The starting design is a nanobody set against a cystatin domain-containing protein from Mytilus.

Target sequence: MSKPQIYGGWGPEQRSDADIQALVDNNPQMISLLRAAMNDQVLQVTSLTYRSQVVAGINYVVKVRTQNNEHVLLRIFQPLPGQGQLELVKFKVTEPIPTEF

Starting nanobody: EVQLVESGGGLVRAGGSLRLSCAASLRTSDYIISTMGWFRQDPGKEREFVAAIFFIVDYTSYPDSVKGRFTISKDNARNAVYLQMNNLKPEDTAVYYCAVQVLGLTGPGELYYWGQGTQVTVSS

Modelled complex:
Amino acid sequence: MSKPQIYGGWGPEQRSDADIQALVDNNPQMISLLRAAMNDQVLQVTSLTYRSQVVAGINYVVKVRTQNNEHVLLRIFQPLPGQGQLELVKFKVTEPIPTEF
Amino acid sequence: EVQLVESGGGLVRAGGSLRLSCAASLRTSDYIISTMGWFRQDPGKEREFVAAIFFIVDYTSYPDSVKGRFTISKDNARNAVYLQMNNLKPEDTAVYYCAVQVLGLTGPGELYYWGQGTQVTVSS
Repeated sequence: MSKPQIYGGWGPEQRSDADIQALVDNNPQMISLLRAAMNDQVLQVTSLTYRSQVVAGINYVVKVRTQNNEHVLLRIFQPLPGQGQLELVKFKVTEPIPTEF
Repeated sequence: EVQLVESGGGLVRAGGSLRLSCAASLRTSDYIISTMGWFRQDPGKEREFVAAIFFIVDYTSYPDSVKGRFTISKDNARNAVYLQMNNLKPEDTAVYYCAVQVLGLTGPGELYYWGQGTQVTVSS
């Protein structure tokens, strides 16, 4: 059923859920970094989709949306248990949810 | 706020099998389990990663030293994981520790918890 132990490849884009939202929300300073990079009105983000990559831990690319419908891709690293904390590696402001080509 | 209950350790002859269990008890519904795993440690040595299972994306990870012999599995309903250890060798003798990582549903607050450990002894 699942694809356990996939090495190095990025999985398909999947719809987010409450678990991915929790993963996103557990990155300290994410909101302050987004406010500095985008605008000071950002209060929270809603995760839309994600992809994952198995390494020594898991990399995630999560597409999120601010309350003003601004899109951001978040790169988050989740290490193996006992080997560190979640890390917001980087982010990139992208286009809104497509309503155009 | 998380309690881990480990069981299943013991004495076994080389070539035998053991099954370890670890159940996480969450005190409040404000947390979810994101990862559970097993580590082991001999006296005087560094703690060694043995197995992990990620709950969010259903991924398991093992070092080469146990790959093919050990299998981690989960029971989502019980917030528990199991480590099936087959073809045990004397070098697998160690105290085995369960570890859990939880995430807060209302914002940052990653939490790690370790069990107290269970002894596994493999005699030649």

Numbering runs sequentially along each chain, not by an antibody scheme. The nanobody's CDR2 rests on the target's strands around Ile58 and the helix bearing Leu23. CDR3 reaches from target Asn26 to the loop ending at Leu86, while CDR1 and the framework meet that loop at Pro81. Nothing here has been tested at the bench: structures and binding effects alike are computed. Each round edits the baseline, the best nanobody so far.

## Round 1

Leucine in place of Phe54, with threonine in place of Leu103, ranks far lower than the start. Phe54 lies against target Gly57, Ile58 and Gln78 to Leu80, and Leu103 against the helix. With both trimmed, no reliable complex emerges, and either edit could be responsible.

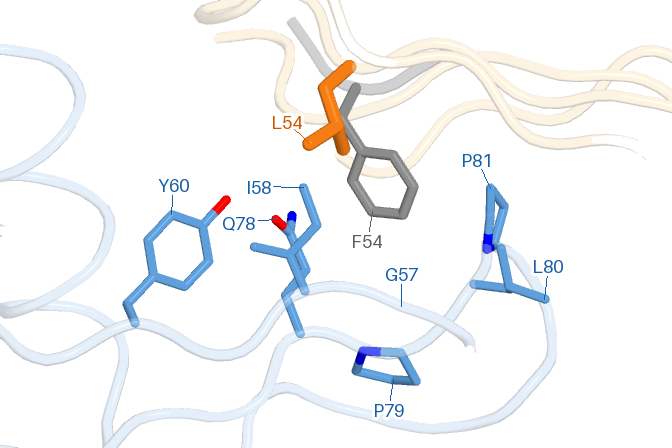
Leucine in place of Phe54, overlaid on the earlier pose near target Ile58 and Leu80, with the old side chain gray, the new orange and the target blue. Each close-up shows one of several predicted models, with close polar atoms joined by dashes; the discussion ignores those that don't recur across predictions.

## Round 2

Glycine in place of Tyr59 scores level with the baseline, which stays. The tyrosine covers target Gln5, Val54 and Ile58, whereas glycine only grazes Val54. The ring seems dispensable, perhaps because binder Val57 now reaches target Tyr50.

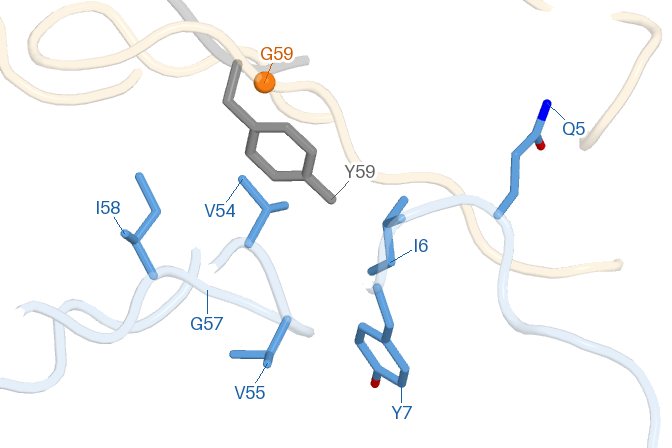
Glycine in place of Tyr59, near target Gln5, Val54 and Ile58.

## Round 3

Arginine in place of both Tyr59 and Leu105 is predicted to boost binding greatly, and both edits carry forward. Arg59 still leans on target Val54, while position 105 skims target Ala22 as before. Binder Gly107 gains a backbone hydrogen bond to target Asn26, and Leu103 reaches target Leu86. Other contacts are lost, however, and neither arginine can be credited alone.

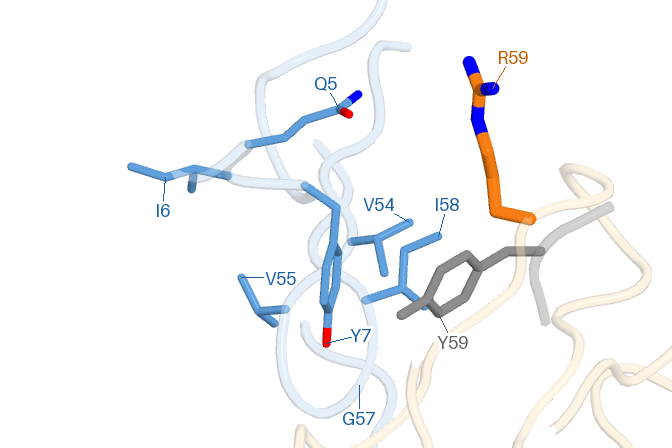
Arginine in place of Tyr59, near target Gln5, Val54 and Ile58.

## Round 4

Glutamine in place of Glu110 leaves the ranking essentially unchanged and is not kept. Both side chains hydrogen-bond to the target's Leu86 backbone. The amide adds bonds to target Asn26 and Gln85 without evident benefit.

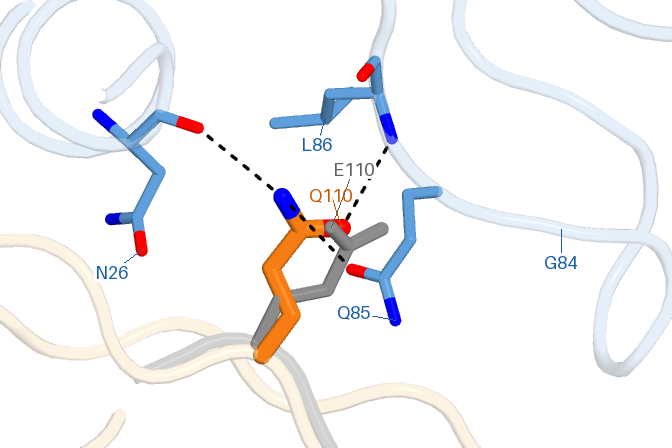
Glutamine in place of Glu110, beside target Asn26, Gln85 and Leu86.

## Round 5

With isoleucine in place of Phe54, the design scores far below the baseline. The ring sits on target Gly57 and Ile58, and without it the pose is uncertain. Glycine leaves the target's backbone exposed, which probably suits a flat ring better than a branched chain.

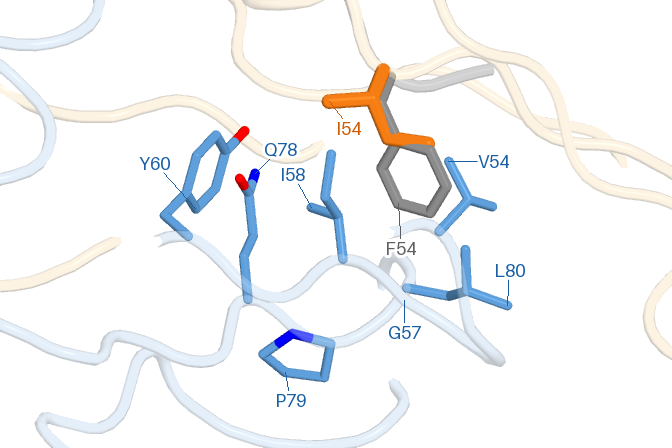
Isoleucine in place of Phe54, by target Gly57 and Ile58.

## Round 6

Leucine in place of Thr35, methionine in place of Val57 and tryptophan in place of Thr60 together rank much lower. The original residues touch target Pro81, Tyr50 and, faintly, Val54, respectively. All the replacements are larger, so crowding may explain why no dependable pose is found.

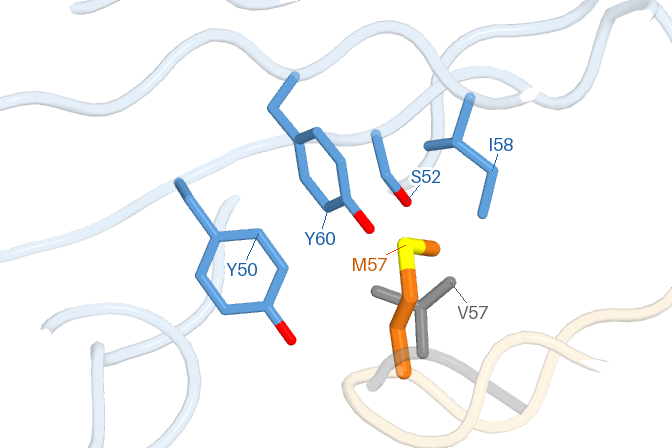
Methionine in place of Val57, near target Tyr50 and Tyr60.

## Round 7

Aspartate in place of Tyr112 scores above the baseline and replaces it. The tyrosine lies along target Gly82, Gly84 and Gln85, with hydrogen bonds to the loop's backbone. Aspartate instead touches target Pro81 and bonds to the Gly82 backbone, while binder Phe54 gains target Val54 and regains Leu80. A short polar group may let this glycine-rich loop settle more comfortably.

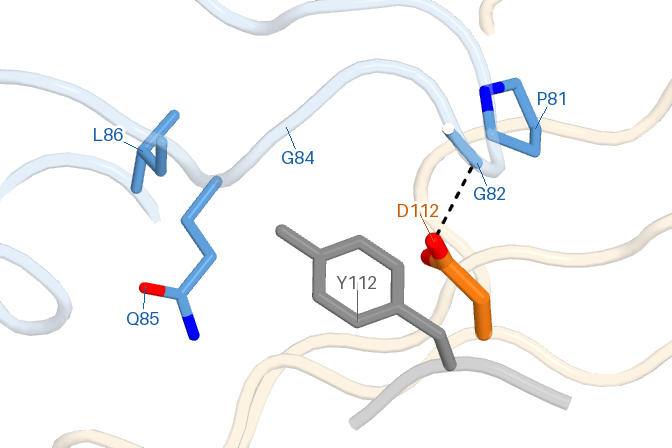
Aspartate in place of Tyr112, beside target Pro81, Gly82 and Gly84.

## Round 8

Valine in place of Phe54, plus asparagine in place of Asp112, is predicted to diminish binding sharply. No convincing complex forms. Asparagine changes the charge beside target Gly82, but after round 5, losing the ring is the likelier cause.

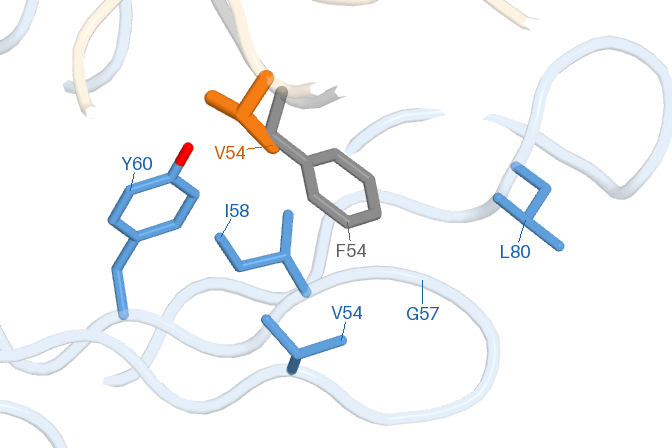
Valine in place of Phe54, overlaid on the earlier pose near target Val54, Ile58 and Leu80.

## Round 9

Proline in place of Phe54, alanine in place of Gly107 and threonine in place of Pro108 score well below the baseline. The placement becomes unreliable. Gly107 and Pro108 meet the target around Asn26 and Pro28, so CDR3 may be disturbed, though removing the ring could suffice.

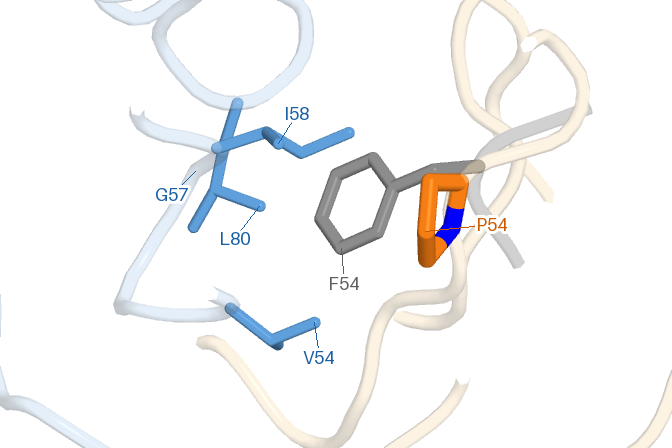
Proline in place of Phe54, by target Gly57, Ile58 and Leu80.

## Round 10

Isoleucine in place of Phe54, now on the Asp112 baseline, ranks far lower. Where phenylalanine spans target Val54, Gly57, Ile58 and Leu80, isoleucine keeps only Ile58. Binder Arg59 also loses a hydrogen bond to the target's Ser52 backbone, suggesting that the ring helps seat its neighbours.

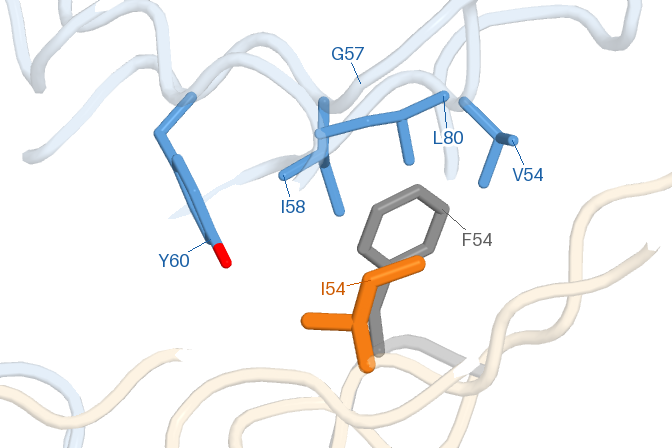
Isoleucine in place of Phe54, near target Val54, Ile58 and Leu80.

## Round 11

Glutamine in place of Glu110, also on this baseline, scores about the same and is set aside. It keeps the bond to target Leu86 and adds one to the Gly84 backbone. The negative charge appears unnecessary here.

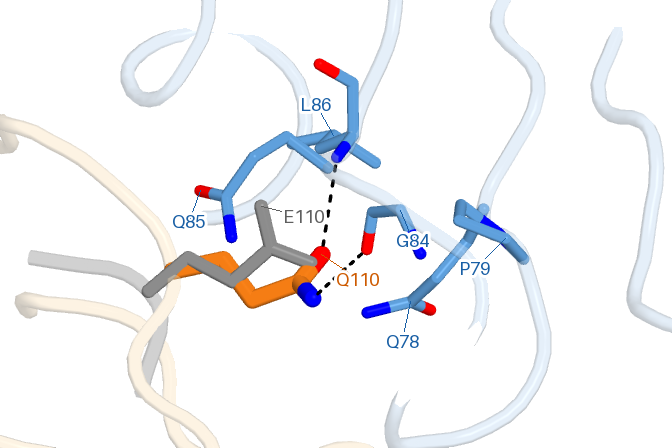
Glutamine in place of Glu110, beside target Gly84, Gln85 and Leu86.

## Round 12

Valine in place of Ile56, aspartate in place of Thr60 and isoleucine in place of Pro108 are predicted to diminish binding greatly. Valine retains target Asp19 and Ile20 but falls short of Leu23. Position 108 leaves target Pro28, position 60 stays marginal, and binder Arg59 loses its bond to the target's Ser52 backbone. Thinner packing on the helix is one plausible cause.

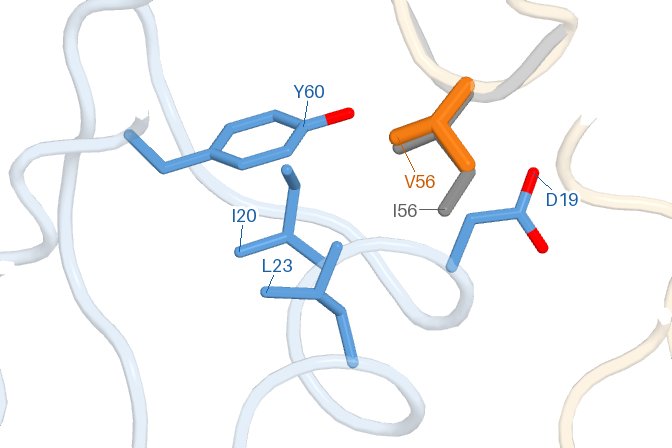
Valine in place of Ile56, by target Asp19, Ile20 and Leu23.

## Round 13

Asparagine in place of Ser34, with tyrosine in place of Ile56, ranks much lower. Ser34 hydrogen-bonds to target Gln78 and Ile56 fits against the helix. Either larger replacement might crowd its site, but the pose is too uncertain to tell.

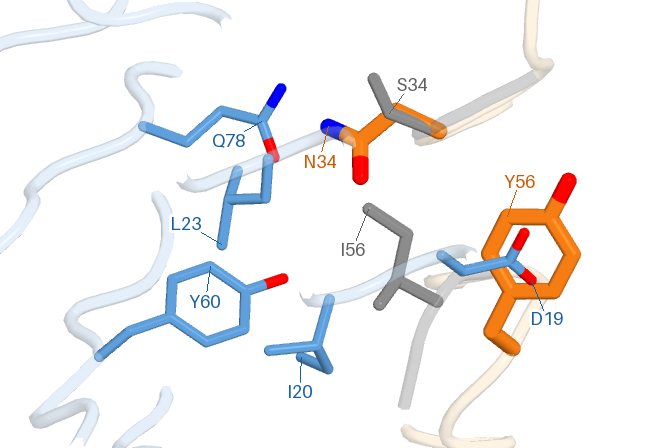
Asparagine in place of Ser34 and tyrosine in place of Ile56, overlaid on the earlier pose near target Leu23 and Gln78.

## Round 14

Proline in place of Ser34 and lysine in place of both Phe54 and Gly107 score far below the baseline. No credible pose results. Proline lacks a hydroxyl for target Gln78, and Lys54 would bring charge onto a nonpolar patch, so several causes are possible.

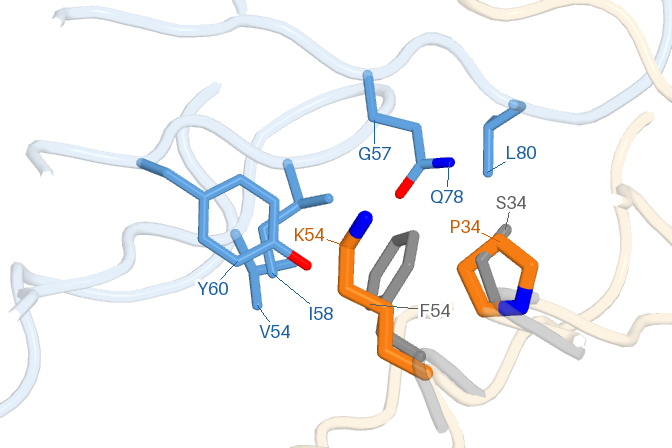
Proline in place of Ser34 and lysine in place of Phe54, overlaid on the earlier pose near target Ile58 and Gln78.

## Round 15

With glutamine in place of Phe54 and valine in place of Ile56, the ranking drops steeply. The complex is left undefined, presumably because CDR2 offers less hydrophobic surface to the target's strands and helix.

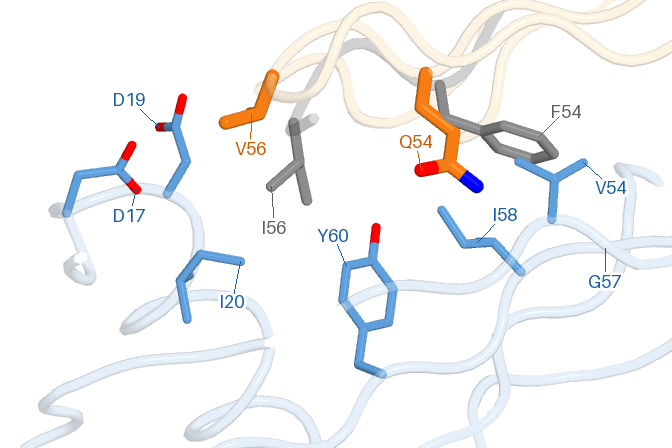
Glutamine in place of Phe54 and valine in place of Ile56, overlaid on the earlier pose near target Ile20 and Ile58.

## Round 16

Serine in place of Phe55 makes no real difference to the ranking, and phenylalanine stays. Neither residue holds a lasting contact with the target, which probably explains why this ring, unlike its neighbour, is expendable.

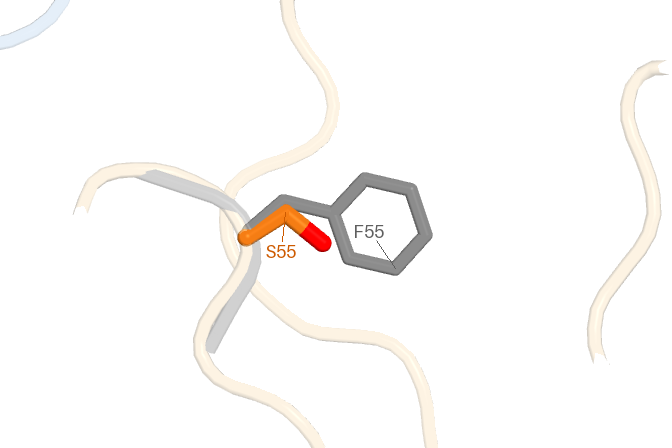
Serine in place of Phe55, with no target residue close enough to draw.

## Round 17

Valine in place of Phe54, alongside leucine in place of Val57, ranks far lower. Val57 lies against target Tyr50 and Tyr60, but without a trustworthy pose the leucine cannot be judged. The missing ring could account for the drop by itself.

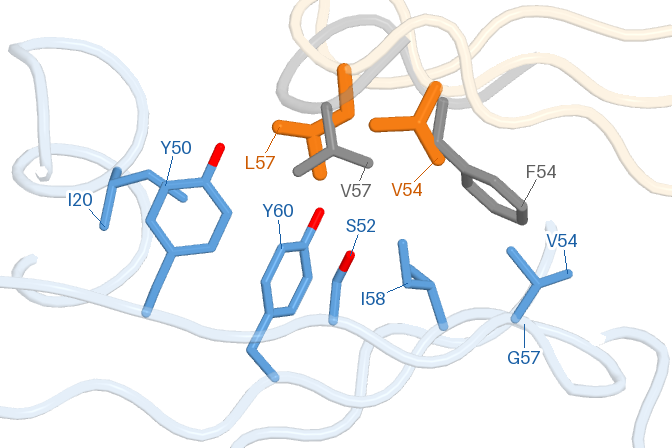
Valine in place of Phe54 and leucine in place of Val57, overlaid on the earlier pose near target Tyr50, Ile58 and Tyr60.

## Round 18

Leucine in place of Val102, serine in place of Gly107 and glutamine in place of Glu110 are predicted to boost binding, and all are kept. Gln110 retains its bond to the target's Leu86 backbone and adds bonds to Gln78 and the Gly84 backbone. Neither Leu102 nor Ser107 steadily touches the target. Since glutamine alone changed little, they may help by shaping CDR3, though the contacts cannot establish that.

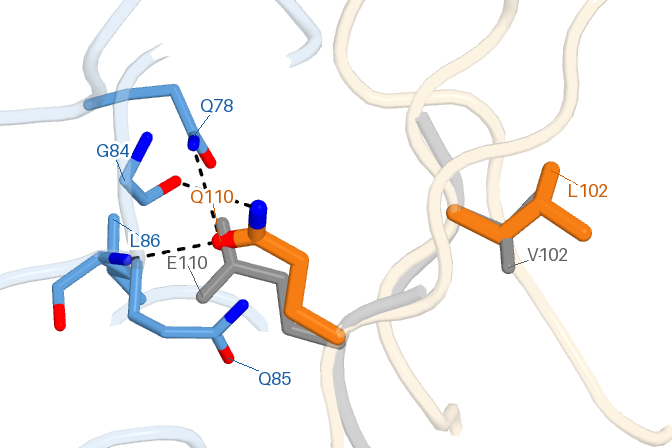
Glutamine in place of Glu110 and leucine in place of Val102, with target Gln78, Gly84 and Leu86.

## What the target wants

The best design comes from round 18, ranks far above the start and has a confidently predicted interface. It carries Arg59, Leu102, Arg105, Ser107, Gln110 and Asp112.

Final nanobody: EVQLVESGGGLVRAGGSLRLSCAASLRTSDYIISTMGWFRQDPGKEREFVAAIFFIVDRTSYPDSVKGRFTISKDNARNAVYLQMNNLKPEDTAVYYCAVQLLGRTSPGQLDYWGQGTQVTVSS

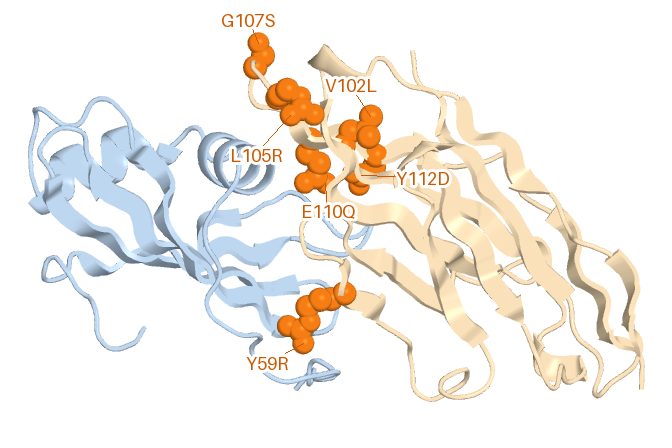
The final complex, with the target pale blue, the binder pale orange and side chains differing from the start as orange spheres.

Above all, the predictions favor binder Phe54 over the nonpolar patch of target Val54, Gly57, Ile58 and Leu80. Every variant lacking it ranks far lower, although only isoleucine is tried alone and no other aromatic is tried. Binder Ile56 and Leu103 supply aliphatic packing on the helix, and Val57 meets target Tyr50 and Tyr60.

Around this core, the favored design uses polar groups. Binder Arg59 bonds to target Gly9 and Ser52, Ser34 to target Gln78, and the CDR3 backbone to target Asn26. The target's glycine-rich loop offers backbone bonds to position 110, where glutamate or glutamine serves, and to position 112, where aspartate outranks tyrosine.

The predictions argue against aliphatic or polar replacements at position 54. More tentatively, since those edits come in groups, they discourage resizing Ile56, shortening Leu103 or enlarging Ser34, Thr35 or Val57. Extra hydrogen bonds alone do not guarantee a higher ranking.